Client: A phenylalanine in a target loop, touched by both chains of my antibody Fv, marks this site on the acyl-CoA thioester hydrolase yciA.

Target: MRFHSRKWVKPGDLNANETLFGGRVLAWIDEEAALYSIIQLENKKVVTKYMSEINFMSTAVKGDIIEIGIEVVKFGKTSLTLNCEVRNKMTRETIVTVDNIIMVNLGPDGKPAPHGKTKVEYVRDRLASED

Starting Fv: VH: EVQLVQSGAEVKKPGESLKISCKGSGYTFTTSFIGWVRQMPGKGLEWMGIIFQGNGDLRYSPSFQGQVTISADKSITTAYLQWSSLKASDTAMYYCARYVFLSLDDDTYWGQGTLVTVSS VL: DIVMTQTPLSSPVTLGQPASISCRSSQSLVDFHGFDRLSWLQQRPGQPPRLLIYKASNRASGVPDRFSGSGAGTDFTLKISRVEAEDVGVYYCMQLLELPHTFGGGTKVEIK

The two are predicted to dock like this:
Amino acid sequence: MRFHSRKWVKPGDLNANETLFGGRVLAWIDEEAALYSIIQLENKKVVTKYMSEINFMSTAVKGDIIEIGIEVVKFGKTSLTLNCEVRNKMTRETIVTVDNIIMVNLGPDGKPAPHGKTKVEYVRDRLASED
Amino acid sequence: EVQLVQSGAEVKKPGESLKISCKGSGYTFTTSFIGWVRQMPGKGLEWMGIIFQGNGDLRYSPSFQGQVTISADKSITTAYLQWSSLKASDTAMYYCARYVFLSLDDDTYWGQGTLVTVSS
Amino acid sequence: DIVMTQTPLSSPVTLGQPASISCRSSQSLVDFHGFDRLSWLQQRPGQPPRLLIYKASNRASGVPDRFSGSGAGTDFTLKISRVEAEDVGVYYCMQLLELPHTFGGGTKVEIK
């Protein structure tokens, strides 16, 4: 699980009880999963089919810094299955986990298309490439 | 089938309390929302607030914050809209609507409505 | 809040003729995935709203193909290719990009 996305919990992100709104955090998870999958599959046309096995474990409040972690569970022919954890950056307390996110790779016609990937690859940054 | 069944019509007097319900079935609720929408007689639709069925979190429209209480009982997939003290201006049709937060599926389903009449 | 401006307010139409309804948003409705988070609702007399079109152009299940949605960004159109008697009612656009979800003022379609 790699945590490389951070969000500052703002007043606009809160529910009526002044804790992080569950719908807001799911929107952040959807965005992170899409970014991760677009990069891994090298295709801008990747969409979220569904999320399941969602476990809300704790809350966050205004001013908290949270981080979103993604890992690949499975490479399908036209899909990518991910796990996600959202946790407090400072305390590492888990806020929510999602054990089944299905991302669909789309072709030019907007229909599911093979992506040809079988393993995770991380592109090295400029510091790593100087070696 | 996705279904939203609302409680029946209500006739009330100003100052009385009221709680109306919206029972959902036939969908995955962990990614679903129930929104409440007001339609005053002869007027358009107004969003009142939303409750996230996954954990019961809710947000209100600024116009309705402090005016109503939205709640849910996830064990029976039911959302509620409640007034502690009705006003004549609360006379309206109230709808619940269910929608899902997914990039491929954004279907919205509406309840049949609950008519609330508040008169002296 | 995103303001939704809907025109016309009323659209009297001869039976069998086309109708066209416009909706403009105060800001782009495009989400991260590139979808326009715009829905069209139909409210027949005495009935609840019904979803017709989602994501600007996708017909909901059970909606006849005479209904079509188009547009992107801030400008959207609902078309009825041939108005039937059952199409009488009020049509609303609704944005689902951000809270609060907001509605257009409605367009009344009626047979003249």

Consultant: That is F21. Every structure and effect we discuss is predicted, and none comes from a binding measurement. Numbering is sequential along each chain. Antibody residues carry VH or VL, and unprefixed residues are the target's. Each variant is compared with the parent sequence, the best design so far.

Client: VH F52 rests on L26 and F56, and VH F101 on L26. Does VH F52G with VH F101L weaken or strengthen the grip?

Consultant: It weakens the predicted grip. No reliable binding arrangement emerges. Removing both rings probably leaves that hydrophobic patch poorly covered, though their effects cannot be separated.

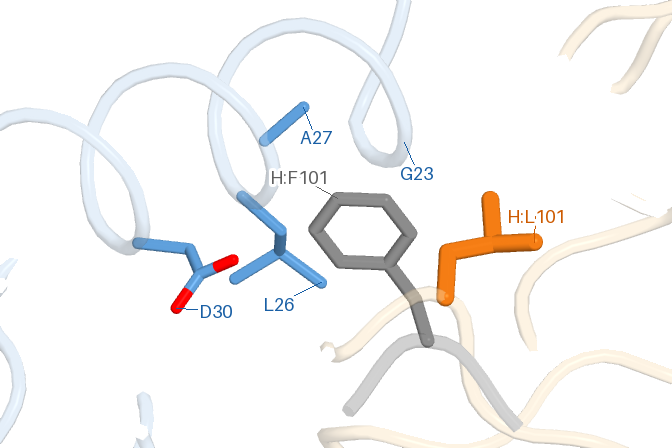
VH F101L near target L26, A27 and D30, with the old side chain gray, the new one orange and target residues blue. The close-ups each come from a single predicted structure, whose polar contacts are dashed; the description keeps to bonds found in a majority of the models.

Client: VH N55 touches F56, and VH L102 touches Y50. Is the Fv a worse binder with VH N55F and VH L102I?

Consultant: No, it is predicted to bind about the same, so the parent sequence stays. The phenylalanine meets S58 and T59, and the isoleucine D30, T48 and M51, apparently trading old contacts for comparable ones.

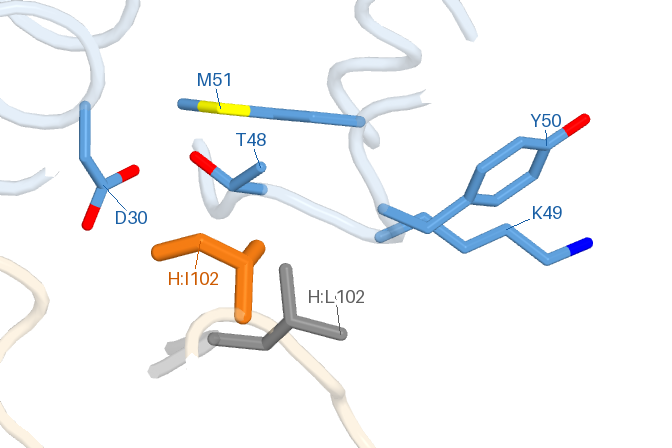
VH L102I beside target D30, T48, Y50 and M51.

Client: VH L58 leans on A16, and their backbones share a hydrogen bond. Is VH L58T deleterious when paired with VH L102K, which replaces the leucine on Y50?

Consultant: No, the pair is computed to be advantageous and enters the parent sequence. Threonine keeps the backbone bond without the packing, and lysine forms a salt bridge with D30. That charge pairing may help, but neither mutation is isolated.

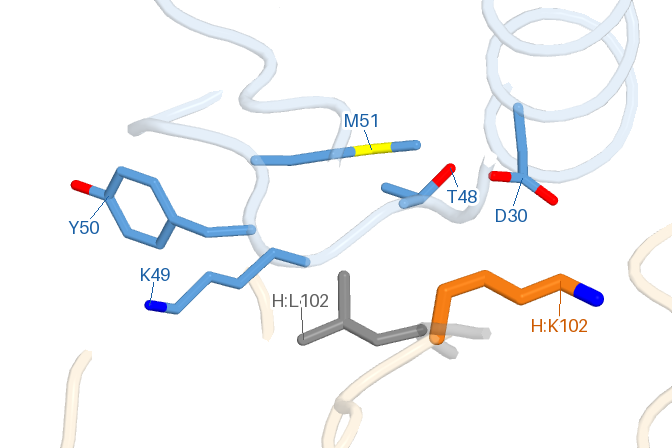
VH L102K beside target D30, Y50 and M51.

Client: VH F52 covers L26 and F56, while VH T58 holds the A16 backbone. Do VH F52W and VH T58I strengthen or weaken the complex?

Consultant: They weaken the modelled complex and are dropped. Tryptophan adds G22 and I54 to its contacts, and isoleucine keeps the backbone bond, but VH D57 stops packing against N15. The larger ring may displace its CDR-H2 neighbours.

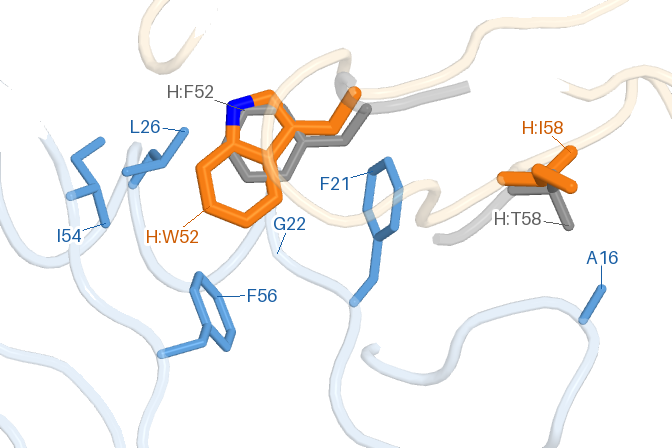
VH F52W and VH T58I with target A16, G22, L26, I54 and F56.

Client: VH T30 grazes I54, and VH K102 pairs with D30. Do VH T30S and VH K102Y loosen or tighten the grip?

Consultant: Neither, the predicted grip is essentially unchanged, and the parent sequence stands. Serine meets E53 and tyrosine lies against D30, T48 and M51, while VH F101 loses L26 and A27. New packing may offset those losses and the missing salt bridge.

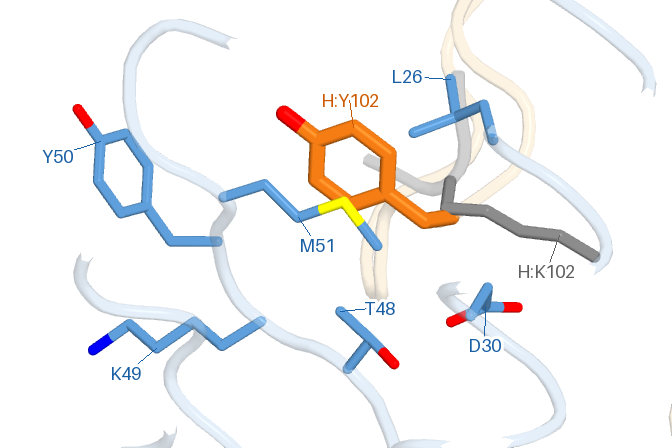
VH K102Y near target D30, T48 and M51.

Client: VH G54 has no lasting target contact. Is binding worse with VH G54N plus VH K102L, which removes the salt bridge to D30?

Consultant: No, it is expected to be better, and both carry forward. Asparagine hydrogen-bonds to the I54 backbone and touches F56, while leucine rests on M51. A new hold on the target strand plausibly helps, and the salt bridge appears dispensable.

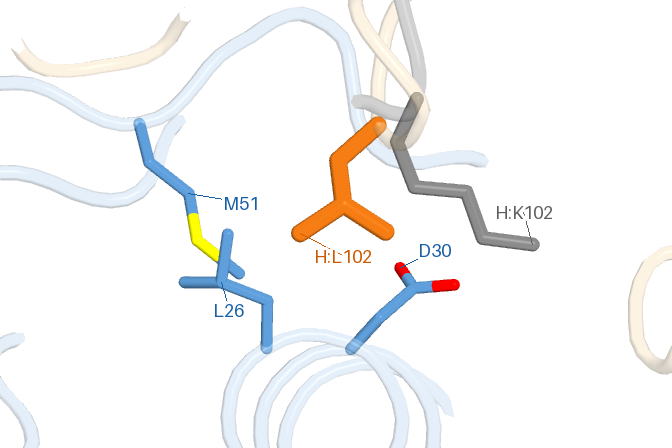
VH K102L near target L26, D30 and M51.

Client: VH F52 now touches G22, L26 and F56. VH D57 lies against N15 and F21, hydrogen-bonding to N15 and the G22 backbone. Are VH F52L and VH D57H deleterious?

Consultant: No, they are advantageous in the prediction, and this becomes the parent sequence. Leucine keeps the old ring's partners. Histidine keeps the aspartate's and adds a hydrogen bond to the L20 backbone. Its ring can both donate and accept hydrogen bonds, which may suit this loop, although the gain belongs to the pair.

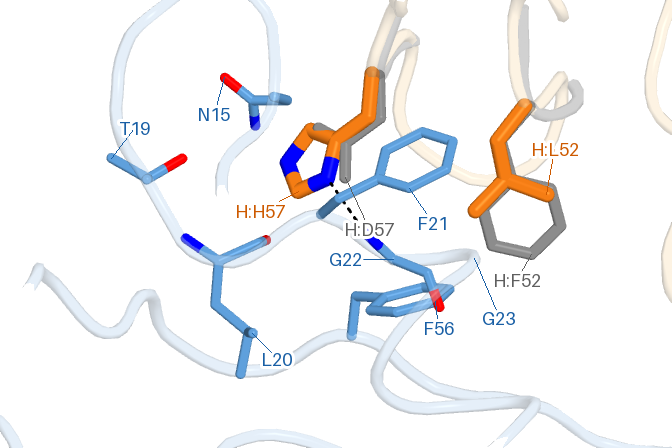
VH D57H and VH F52L with target N15, L20, F21, G22 and F56.

Client: VH T30 now bonds to the M51 backbone and touches M51 and S52; VH T58 bonds to A16. Do VH T30Y and VH T58Y strengthen or weaken the complex?

Consultant: They greatly weaken the predicted complex. VH Y30 shifts to Y50, losing the backbone bond. VH Y58 gains packing on A16 and N17 and a hydrogen bond to N17, yet VH F33 and VL L99 both leave F21. The bulky rings may lever the Fv out of position.

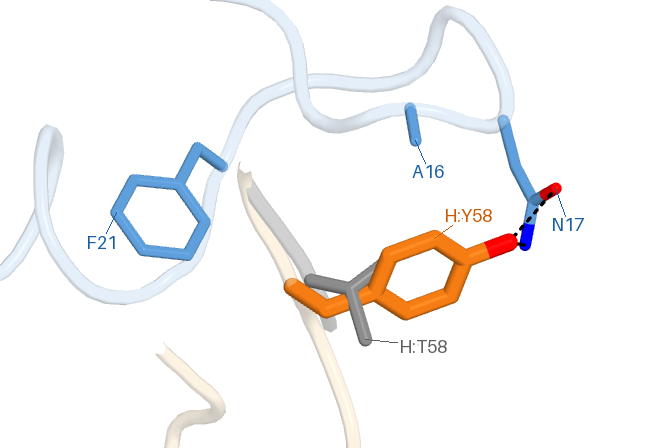
VH T58Y beside target A16, N17 and F21.

Client: VH L102 sits against D30, T48 and M51. VL H33 touches V47 and hydrogen-bonds to D30 and the V46 backbone. Does VH L102F with VL H33Y make a worse binder?

Consultant: No, computed binding is about the same, and neither is kept. Phenylalanine retains T48 and M51. Tyrosine bonds to D30 and T48 and packs more widely, but gives up the V46 backbone bond, so the exchange seems even.

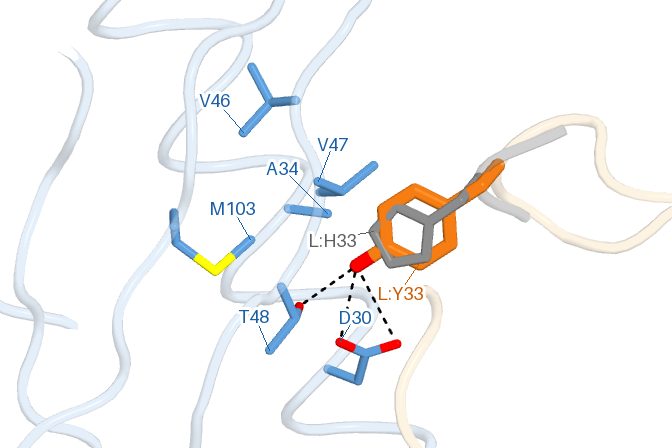
VL H33Y among target D30, A34, V46, V47 and T48.

Client: VH H57 hydrogen-bonds to N15, L20 and G22. Both it and VH R59 touch N15 and F21, with the arginine near the similarly charged R24. Are VH H57L and VH R59F deleterious?

Consultant: Yes, they are predicted to be severely deleterious. The variant has no dependable pose from which to read contacts. Leucine's side chain cannot make histidine's hydrogen bonds, which is one likely cost.

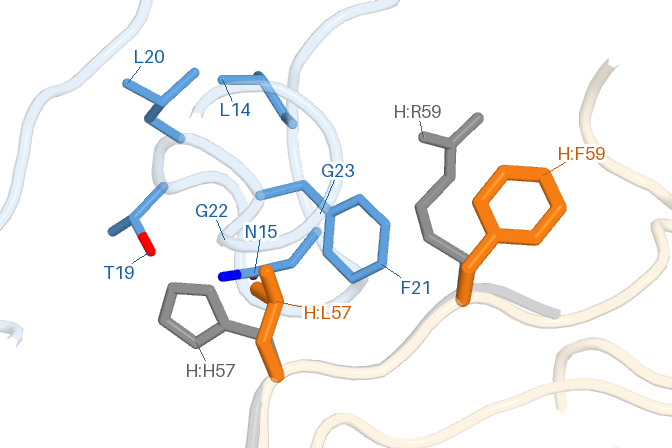
VH H57L and VH R59F, laid onto the parent sequence's pose, near target N15, L20, F21 and G22.

Client: VH L52 contacts G22, L26 and F56, and VH N54 contacts F56. Is the complex stronger or weaker with VH L52I and VH N54Y?

Consultant: Weaker, as modelled. Tyrosine keeps F56 and bonds to the I54 backbone, but isoleucine touches F21 and G22, abandoning L26 and F56. VH F33 also loses F21. Branching closer to the backbone may fit poorly at VH 52, though the tyrosine could contribute.

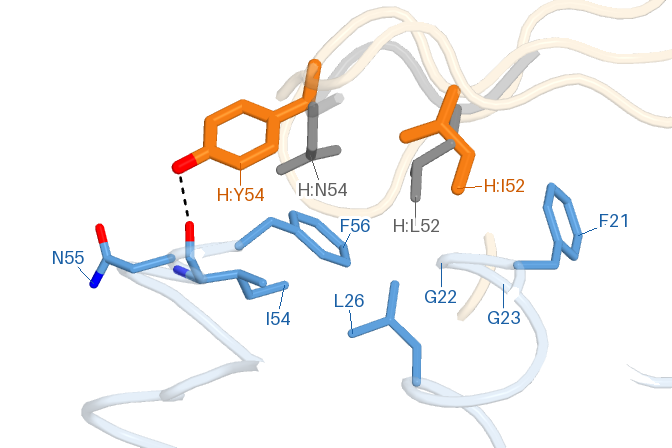
VH L52I and VH N54Y with target F21, G22, L26, I54 and F56.

Client: Back to VH H57 and VH R59, both against N15 and F21: do VH H57Q and VH R59E weaken or strengthen the grip?

Consultant: They weaken the predicted grip sharply. Glutamine preserves the L20 and G22 backbone bonds but not the bond to N15, and glutamate touches only F21. Any benefit from an opposite charge near R24 seems outweighed, perhaps by the looser hold on N15.

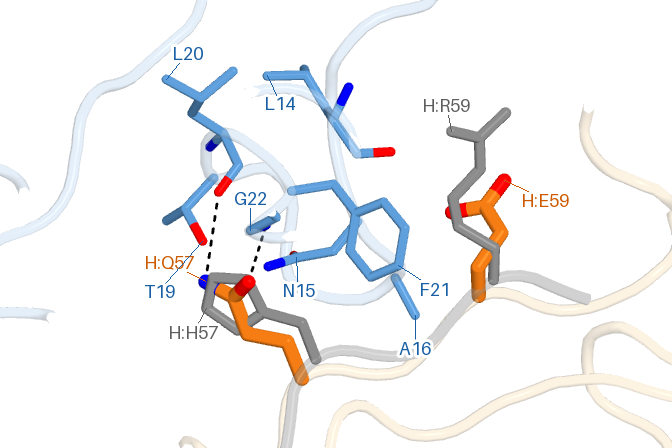
VH H57Q and VH R59E near target N15, L20, F21 and G22.

Client: VH N55 rests on F56, and VL H33 engages D30, V46 and V47. Is the Fv worse than the parent sequence after VH N55Y and VL H33Q?

Consultant: Yes, it is expected to bind far worse. Glutamine keeps only the V46 backbone bond. Tyrosine covers I54 and F56, while VH N54 loses F56 and VH H57 loses its hydrogen bond to N15. Either the rearranged CDR-H2 or the lost D30 bond could be responsible.

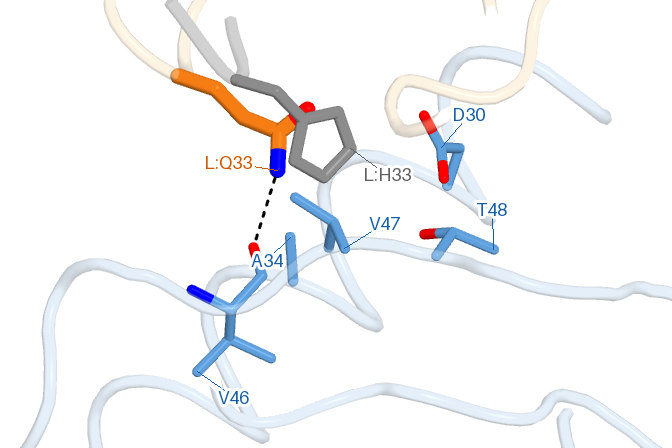
VL H33Q beside target D30, V46 and V47.

Client: VH I50 only brushes F21. Is VH I50W deleterious alongside VH N55F, which replaces the asparagine on F56?

Consultant: Yes, strongly so in the prediction. Tryptophan settles on F21, and phenylalanine on I54 and F56. Again VH N54 leaves F56 and VH H57 loses its N15 bond, suggesting that a ring at VH 55 disturbs this loop. VH N55F is tolerated in the earlier variant, so any harm from it probably depends on its neighbours, and the tryptophan may matter too.

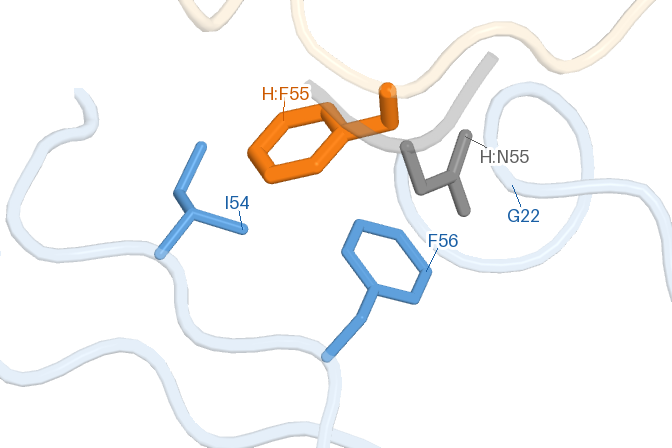
VH N55F near target G22, I54 and F56.

Client: VH F33 lies against F21 and G23, and VH T58 bonds to A16. Do VH F33P and VH T58I strengthen or weaken the complex?

Consultant: They weaken the computed complex by a wide margin. Isoleucine keeps the backbone bond and adds packing on A16, but proline makes no stable contact, and CDR-H3 loses contacts with A27 and K49. Losing the ring on F21 is the likelier cause, and proline may also distort CDR-H1.

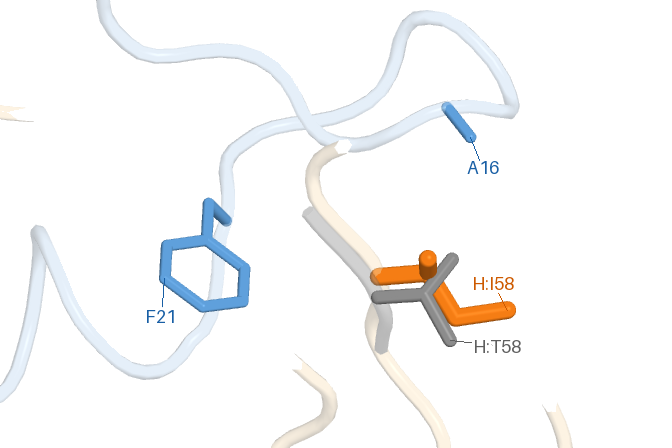
VH T58I beside target A16 and F21.

Client: With VH T58 on the A16 backbone and VL H33 on D30, V46 and V47, do VH T58I and VL H33Y loosen or tighten the grip?

Consultant: Neither, the modelled grip is essentially unchanged, so the parent sequence stays. Isoleucine retains the backbone bond, while tyrosine bonds to D30 and T48 and touches A34 and V47. This suggests that VH T58I is tolerated, and that its earlier partners, VH F52W and VH F33P, account for those declines.

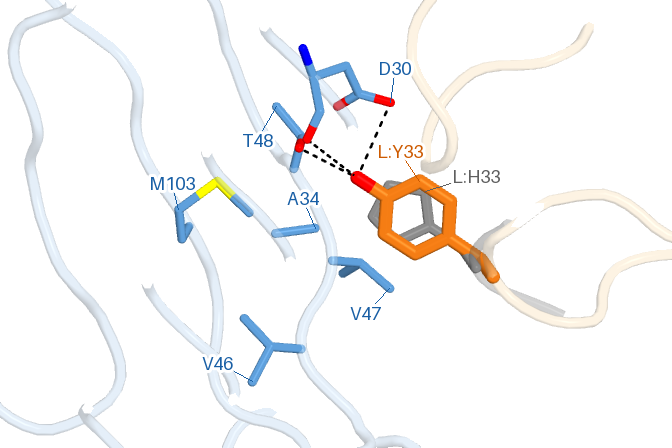
VL H33Y with target D30, A34, V47 and T48.

Client: Which design comes out best overall?

Consultant: The one carrying VH F52L, VH G54N, VH D57H and VH L58T, all in CDR-H2, with VH 102 back at its original leucine. It is predicted to bind far better than the starting Fv, with moderate confidence in the interface.

Final Fv: VH: EVQLVQSGAEVKKPGESLKISCKGSGYTFTTSFIGWVRQMPGKGLEWMGIILQNNGHTRYSPSFQGQVTISADKSITTAYLQWSSLKASDTAMYYCARYVFLSLDDDTYWGQGTLVTVSS VL: DIVMTQTPLSSPVTLGQPASISCRSSQSLVDFHGFDRLSWLQQRPGQPPRLLIYKASNRASGVPDRFSGSGAGTDFTLKISRVEAEDVGVYYCMQLLELPHTFGGGTKVEIK

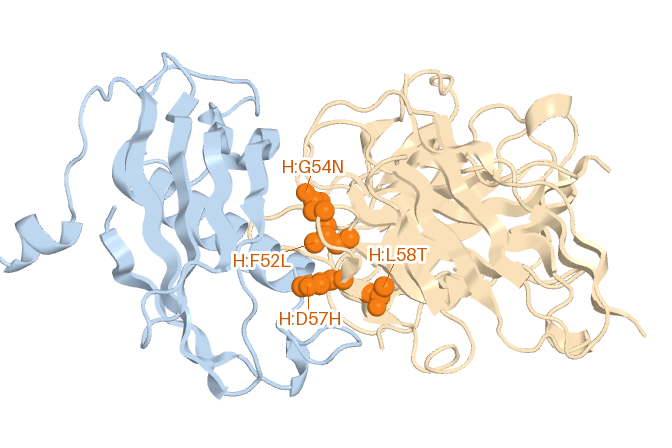
The whole final complex, with the target pale blue, the binder pale orange and side chains that differ from the start as orange spheres.

Client: What does this target want from a binder?

Consultant: The predictions favor surrounding F21 with VH F33, VH H57, VH R59 and VL L99 while satisfying the polar groups of its loop. That means an aromatic ring at VH 33 and a histidine at VH 57 bonding to N15 and the L20 and G22 backbones. VH 58 holds A16 through its backbone and accepts threonine or isoleucine.

Around L26 and F56, they favor leucine at VH 52, asparagines at VH 54 and VH 55, and the retained VH F101, with the small VH T30 bonding to the M51 backbone. The region near D30 looks more forgiving: VH 102 takes aliphatic, aromatic or positively charged side chains, and VL 33 takes histidine or tyrosine, both of which hydrogen-bond to D30.

They disfavor crowding CDR-H2 with large rings, stripping packing from F21 or L26, and replacing VH H57 and VH R59 together. Because the mutations come in pairs, these preferences are inferences, but added contacts repeatedly fail to compensate when the hold on N15 or F21 slips.